Binder design against FdhE

A lone aspartate interrupts a largely nonpolar helical stretch of the formate dehydrogenase accessory protein FdhE from Acidobacteriota. It lies within the site addressed here by a 72-residue minibinder. All structures and binding outcomes below come from computation, not from measurement.

Target sequence: MHGRGSAWPQALTGYNQRVTDQPQPEPQVQRPSRLEPREVAELKQLRIDQPELSSAVDMQLALIDMQRRVQSRVPLPWMQTDADWLRTQLAAGRPVVRFVDIPLDWTDFRLILRQTADILQRHDALDPADHDKILALTREGHALEPVVAQWYAATSGVDGPDSRVGTPADAPRDLDQVLVLALRPFLSRCAEVLTSRMDLSQWNRGRCPFCGWEPDLAVITPSAERRLICGRCAAQWPYPPLTCPFCANDDRARITSFATRDGRYRVYACDVCRRYLKAYDGRHAPRPVMMSVDLVATLPLDAAAMQRGYVG

Starting binder: MPKFNRFKVKLIARFFGIKELKKLLNDDDDDDFDDDDDDDDDDDDRRRRRRRRIKALLEIVLKKFPSWIKIK

Here is the predicted structure of the unmutated complex.
Amino acid sequence: MHGRGSAWPQALTGYNQRVTDQPQPEPQVQRPSRLEPREVAELKQLRIDQPELSSAVDMQLALIDMQRRVQSRVPLPWMQTDADWLRTQLAAGRPVVRFVDIPLDWTDFRLILRQTADILQRHDALDPADHDKILALTREGHALEPVVAQWYAATSGVDGPDSRVGTPADAPRDLDQVLVLALRPFLSRCAEVLTSRMDLSQWNRGRCPFCGWEPDLAVITPSAERRLICGRCAAQWPYPPLTCPFCANDDRARITSFATRDGRYRVYACDVCRRYLKAYDGRHAPRPVMMSVDLVATLPLDAAAMQRGYVG
Amino acid sequence: MPKFNRFKVKLIARFFGIKELKKLLNDDDDDDFDDDDDDDDDDDDRRRRRRRRIKALLEIVLKKFPSWIKIK
């Protein structure tokens, strides 16, 4: 029924309270132009600048609003933060966030999963049949907990990379995506706790050192280094700039790239495994990368890569 | 050959108003072929025709952004 959720006393005993961020409270009743989160302001500007993306922007605004509300109530995760333990896990190639570390309250998580599915269906991004299956899964006693646990184990790199192994034939086709979105506030909170304690120099993999998921975006820093952004927990880690994060191909002649005219975004496509990854080029960009904005802004690059026969 | 990311194609179809692309992903005839087969089968004409139609529909999306994308 309830997984091992984080309890308040456990959050006080061994974990860094300083990684819990609060919005800065200010008297705001007298400000007609309120300070929005930067990603909300950028999404609203994207909707104005690219009206063709307005439906995607509206869905993303709903998703990040829900995710921010969830993340604000995620308790401080109870997890191992010892630097030697973390180094040992990373040197062994093991992502450091285990399923038991995720501070899930199953009653609340069933609601969050329904909210996520409802947003996707409202924006026609989830088929009604898949929506029905997800809602049924959230109503059936303890049916959800083993499904999520097995899915996380299969997708965290311990048992292999294929998230579809062990998926029943009648499972929702988009279950992975719904779970990724619903879990992101919890996993992001876990990554926040761990980020200042991690020595990522021991991690040489294309998968996320925190949760084991694949990257969804890359960043080229102003100093020309590449960082990958996890598609599940949104954490970042360094990775060589011309090596495929999916199959480790480092033959530059077998990597195809193309860019937007303004130089802000690129695609790197691997001709060995046929996968592609979009990148934010911080050398030409007016702001830091914002995954929630930049994934929407680059949907046409997904179309361009897929039209050329690559898959994300 | 890897499969198209079904969720991304659905998002593009929805957000760019290409109902035919969404219908191709929901075609009952294509649901009977499990994409666990990693072998590229030249005799699988149904999968090849579906991929070509998806690519053609994605070109319609790209026409909405003609000056934005530049190939290097």

That aspartate is the target's D302. In the starting model, the binder's first helix runs past it, with K8 forming a salt bridge to it and F15 and F16 reaching the target helix around L53. The binder's third helix lies against target P300, A303 and Q307, and its tail follows the strand from F258 to T260. Mutations always refer to the binder, and each design is compared with the baseline, the best design up to that point.

Design 1. With V9Q and L58V, predicted affinity falls. In the baseline, V9 in the first helix and L58 in the third both rest on target M306, and L58 also covers A303 and Q307. The mutant cannot be placed reliably, so its contacts are unknown. A polar glutamine and a shorter, branched valine could each weaken this nonpolar cluster, but their effects cannot be separated. Neither is kept.

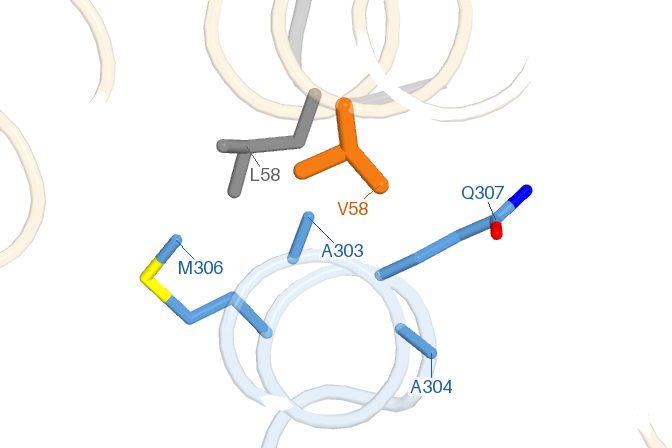
L58V beside target A303, A304, M306 and Q307, with the old side chain in gray, the new one in orange and target residues in blue. These views use one predicted model apiece and draw its polar contacts as dashes; only those that persist from model to model count as bonds in the text.

Design 2. K55M raises predicted affinity. The lysine, in the third helix, lies against target Q307; methionine holds that contact and extends to G309. Elsewhere, binder R51 gains a hydrogen bond to the G309 backbone and F16 meets target L299. A long, uncharged side chain probably settles more easily against the end of this target helix. The design becomes the baseline.

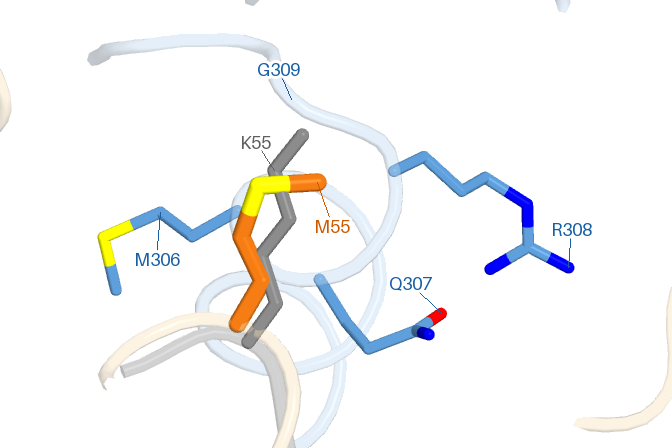
K55M with target M306, Q307, R308 and G309.

Design 3. Predicted affinity falls sharply with K8F and W68H, and the model offers no dependable binding arrangement. Phenylalanine cannot reproduce K8's salt bridge to target D302 or its hydrogen bond to Y276. W68, at the end of the third helix, spreads over target T260, Y265, P300 and L301, a surface that a smaller, more polar histidine would probably cover poorly. Either loss could account for the result, and both mutations are dropped.

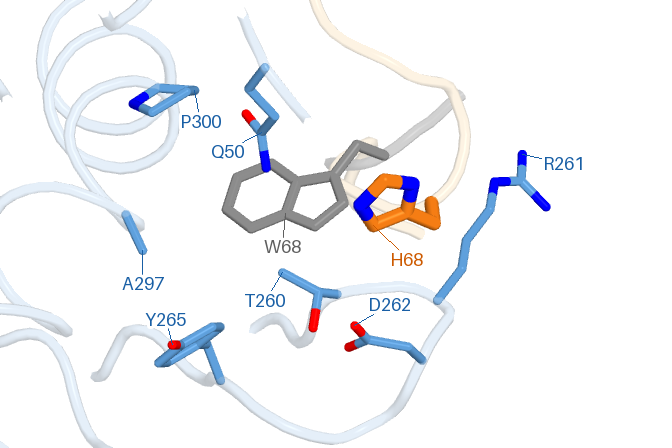
W68H with target Q50, T260, R261, D262, Y265, A297 and P300.

Design 4. F7Y and L62V leave predicted affinity about level. In the first helix, tyrosine keeps the phenylalanine's contact with target Q177 but not with D174. In the third, valine stays on target A304 and trades Q307 for A303. Binder F65, W68 and K70 also shed some packing. The pair appears tolerated, perhaps because both replacements resemble the originals, but the baseline stands.

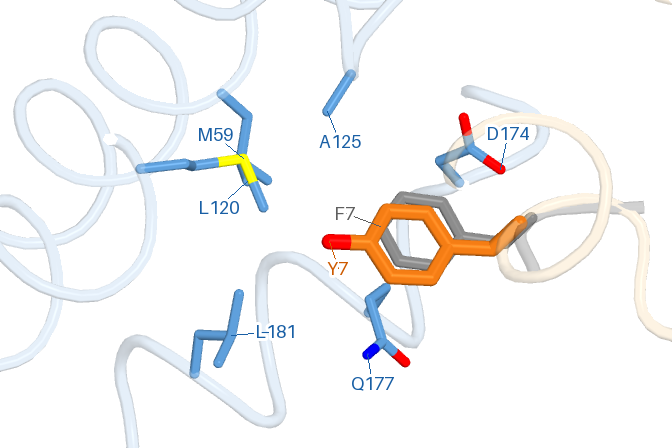
F7Y with target M59, L120, A125, D174, Q177 and L181.

Design 5. K3Y, F15T and E59L together bring a rise in predicted affinity. Position 3, in the opening loop, only grazes target V311 as either residue. F15 lies on target S55, A56 and M59, whereas the smaller threonine sits against L53 and A56. In the third helix, leucine replaces the glutamate's hydrogen bond to target Q307 with packing. Binder F7 gains target L120, while P2 and F4 lose contacts around V311. A better fit at 15 or a more nonpolar face at 59 could explain the gain, though neither is tested alone. All three mutations carry forward.

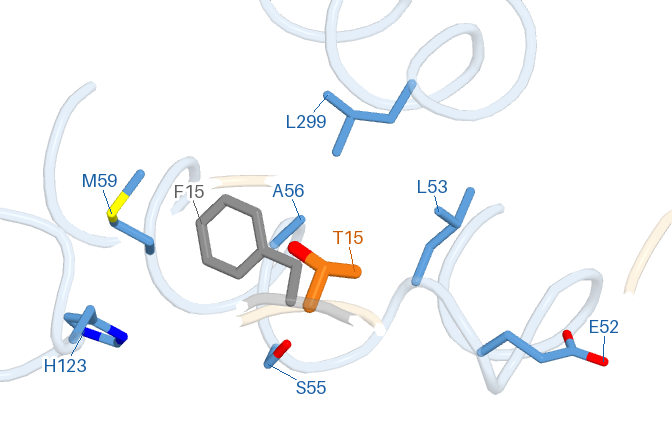
F15T with target E52, L53, S55, A56, M59, H123 and L299.

Design 6. F33Y makes no appreciable difference to predicted affinity. This loop position has no lasting contact with the target as either residue, so the added hydroxyl has no evident partner there. Small packing shifts at binder F7, F16 and W68 bring no net benefit, and F33 stays.

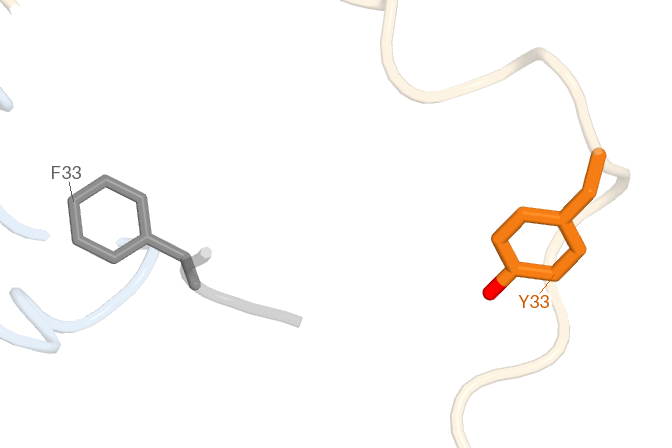
F33Y, with the old binder laid onto the new pose and no target residue near enough to draw.

Design 7. Predicted affinity holds steady with I69M. In the tail, isoleucine touches target P300 and L301; methionine keeps L301 and reaches A304 in place of P300. Binder P2, K8 and F16 pick up contacts too, without improving the outcome. One nonpolar side chain seems to serve about as well as the other, and the baseline is unchanged.

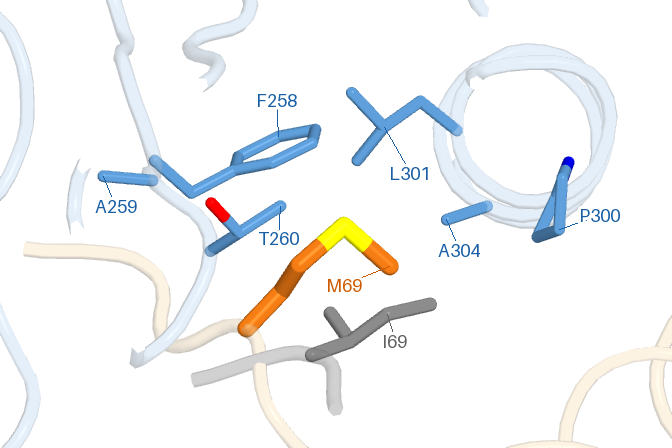
I69M with target F258, A259, T260, P300, L301 and A304.

Design 8. Shortening two tail residues, through I69V and I71V, has little effect on predicted affinity. V69 leaves target P300 and L301 and merely brushes A259, while position 71 loses its faint touch on R308. Binder S67 also loses its backbone hydrogen bond to target R261. New packing by binder P2 and F16 may compensate, or these tail contacts may contribute little. Both isoleucines remain.

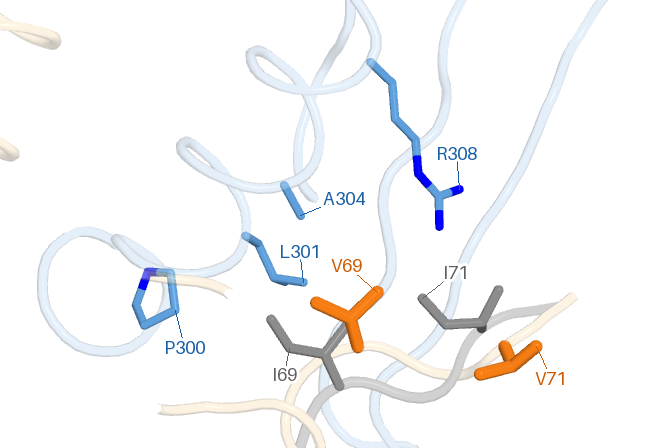
I69V and I71V with target P300, L301, A304 and R308.

Design 9. K8M, R14G and M55T produce a steep fall in predicted affinity, leaving the binder's placement uncertain. Methionine removes the charge facing target D302. Glycine removes a first-helix arginine that hydrogen-bonds to target S55 and H123 and lies against D124, and it may also destabilize that helix. Threonine offers less reach toward target Q307 than methionine does. With so much altered, no single mutation can be blamed, and none is retained.

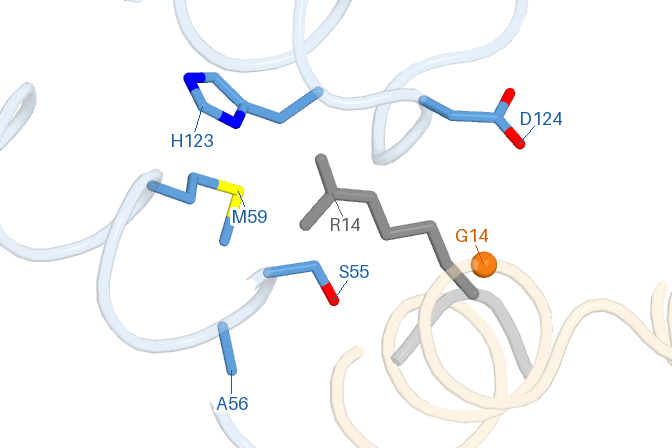
R14G with target S55, A56, M59, H123 and D124, the variant laid onto the earlier design's pose.

Design 10. With P66K and I71L, predicted affinity rises substantially. Position 66, late in the third helix, has only a glancing contact with target R261 before and after. I71 just skims target R308, but leucine packs against both R308 and F258. Binder P2 and F4 regain target V311, and K8 regains M306. Leucine's shape may seat the tail better, and replacing proline may relax the backbone leading into W68; the credit belongs to the pair. This is the new baseline.

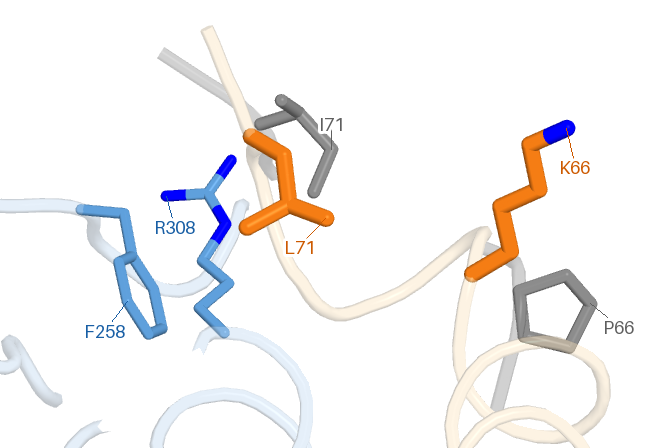
I71L and P66K, with target F258 and R308.

Design 11. F7Y and R14K leave predicted affinity essentially where it was. Tyrosine again keeps target Q177, this time giving up L120 and A125. Lysine preserves the arginine's hydrogen bonds to the target backbone at S55 and H123, stays against D124 and adds packing on M59 and A125. Binder K8 and F65 lose some packing. A long, positive hydrogen-bond donor of either kind seems to suit position 14. The baseline stays.

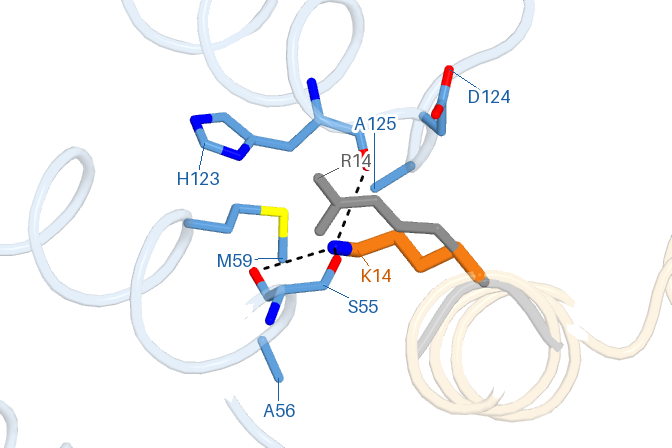
R14K with target S55, A56, M59, H123, D124 and A125.

Design 12. Predicted affinity falls with K22R and W68F. In the second helix, K22 forms a salt bridge with target D124, which R22 hardly reaches, although binder R14 now pairs with that aspartate. F68 retains target T260, P300 and the backbone hydrogen bond with R261, but loses Y265, T298, L301 and the hydrogen bond to D262. Tryptophan's larger ring and its NH group probably suit this pocket better. That reading fits design 3, though both designs include a second mutation. Neither change is adopted.

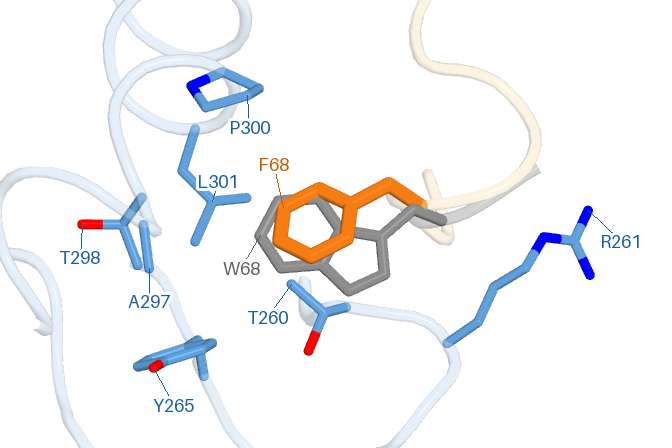
W68F with target T260, R261, Y265, A297, T298, P300 and L301.

Design 13. L58H alone causes a large fall in predicted affinity, and no trustworthy complex emerges. Leucine fits against target A303, M306 and Q307, where a flat, polar imidazole probably matches neither the shape nor the chemistry. This single mutation shows that position 58 is sensitive in the model, and suggests that L58V may have contributed to the fall in design 1. L58 stays.

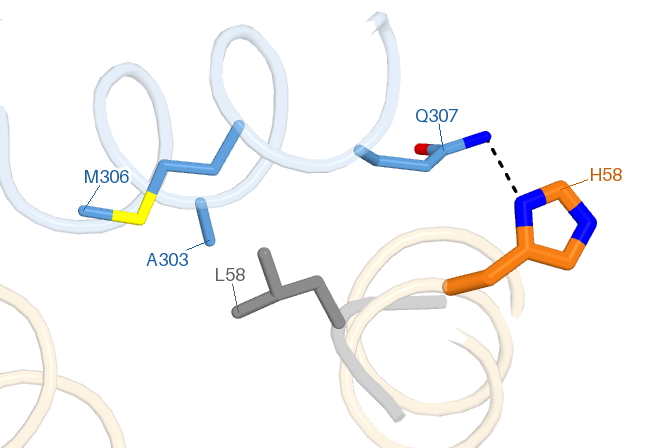
L58H with target A303, M306 and Q307.

Design 14. K8A, R14I and K70A send predicted affinity far down. A8 loses the salt bridge to target D302 and scarcely reaches M306. I14 lies on target D124 and A125 but cannot make the arginine's hydrogen bonds to the S55 and H123 backbone. In the tail, A70 keeps both the backbone hydrogen bond with target A259 and the contact with R261. The losses at 8 and 14 are therefore the likelier causes, though their shares are unknown. The mutations are discarded.

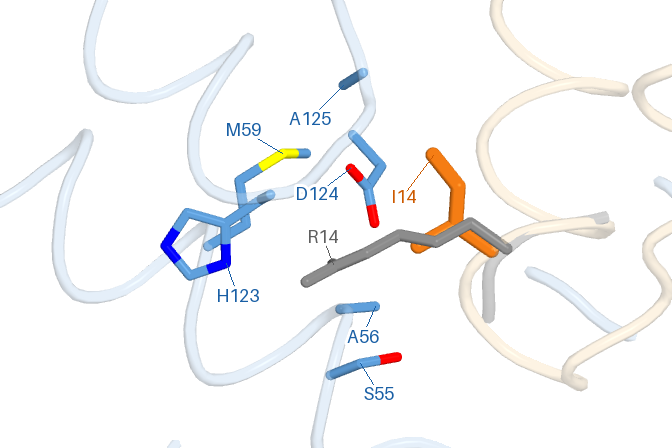
R14I with target S55, A56, M59, H123, D124 and A125.

The best design overall is design 10, which carries K3Y, F15T, K55M, E59L, P66K and I71L. Its predicted affinity is far above that of the starting binder, and its interface is modelled with confidence.

Final binder: MPYFNRFKVKLIARTFGIKELKKLLNDDDDDDFDDDDDDDDDDDDRRRRRRRRIMALLLIVLKKFKSWIKLK

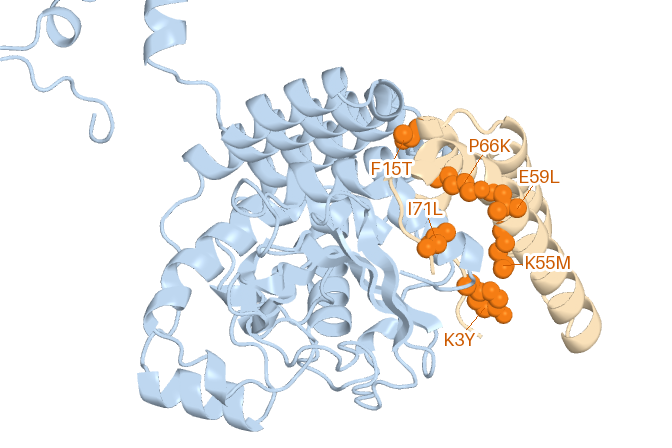
The whole final complex, with the target in pale blue, the binder in pale orange and side chains that differ from the start as orange spheres.

The predictions favor a nonpolar binder face along the target helix from P300 to Q307. The clearest single-mutation evidence supports leucine over histidine at binder 58 and methionine over lysine at 55, with V9, I12, L59 and L62 completing that face. They also favor tryptophan at 68, between target T260, Y265 and P300, and the combination of K66 with an L71 that reaches target F258 and R308. Position 15 accommodates a small threonine, while 7, 33, 62 and 69 tolerate the conservative changes tried.

Around this core, the predictions favor lysine at binder 8 to pair with target D302, and arginine or lysine at 14 to hydrogen-bond with the backbone of target S55 and H123. They argue against removing those positive side chains or shrinking W68, although that evidence comes from combined mutations, and most directly against putting a polar ring in place of L58.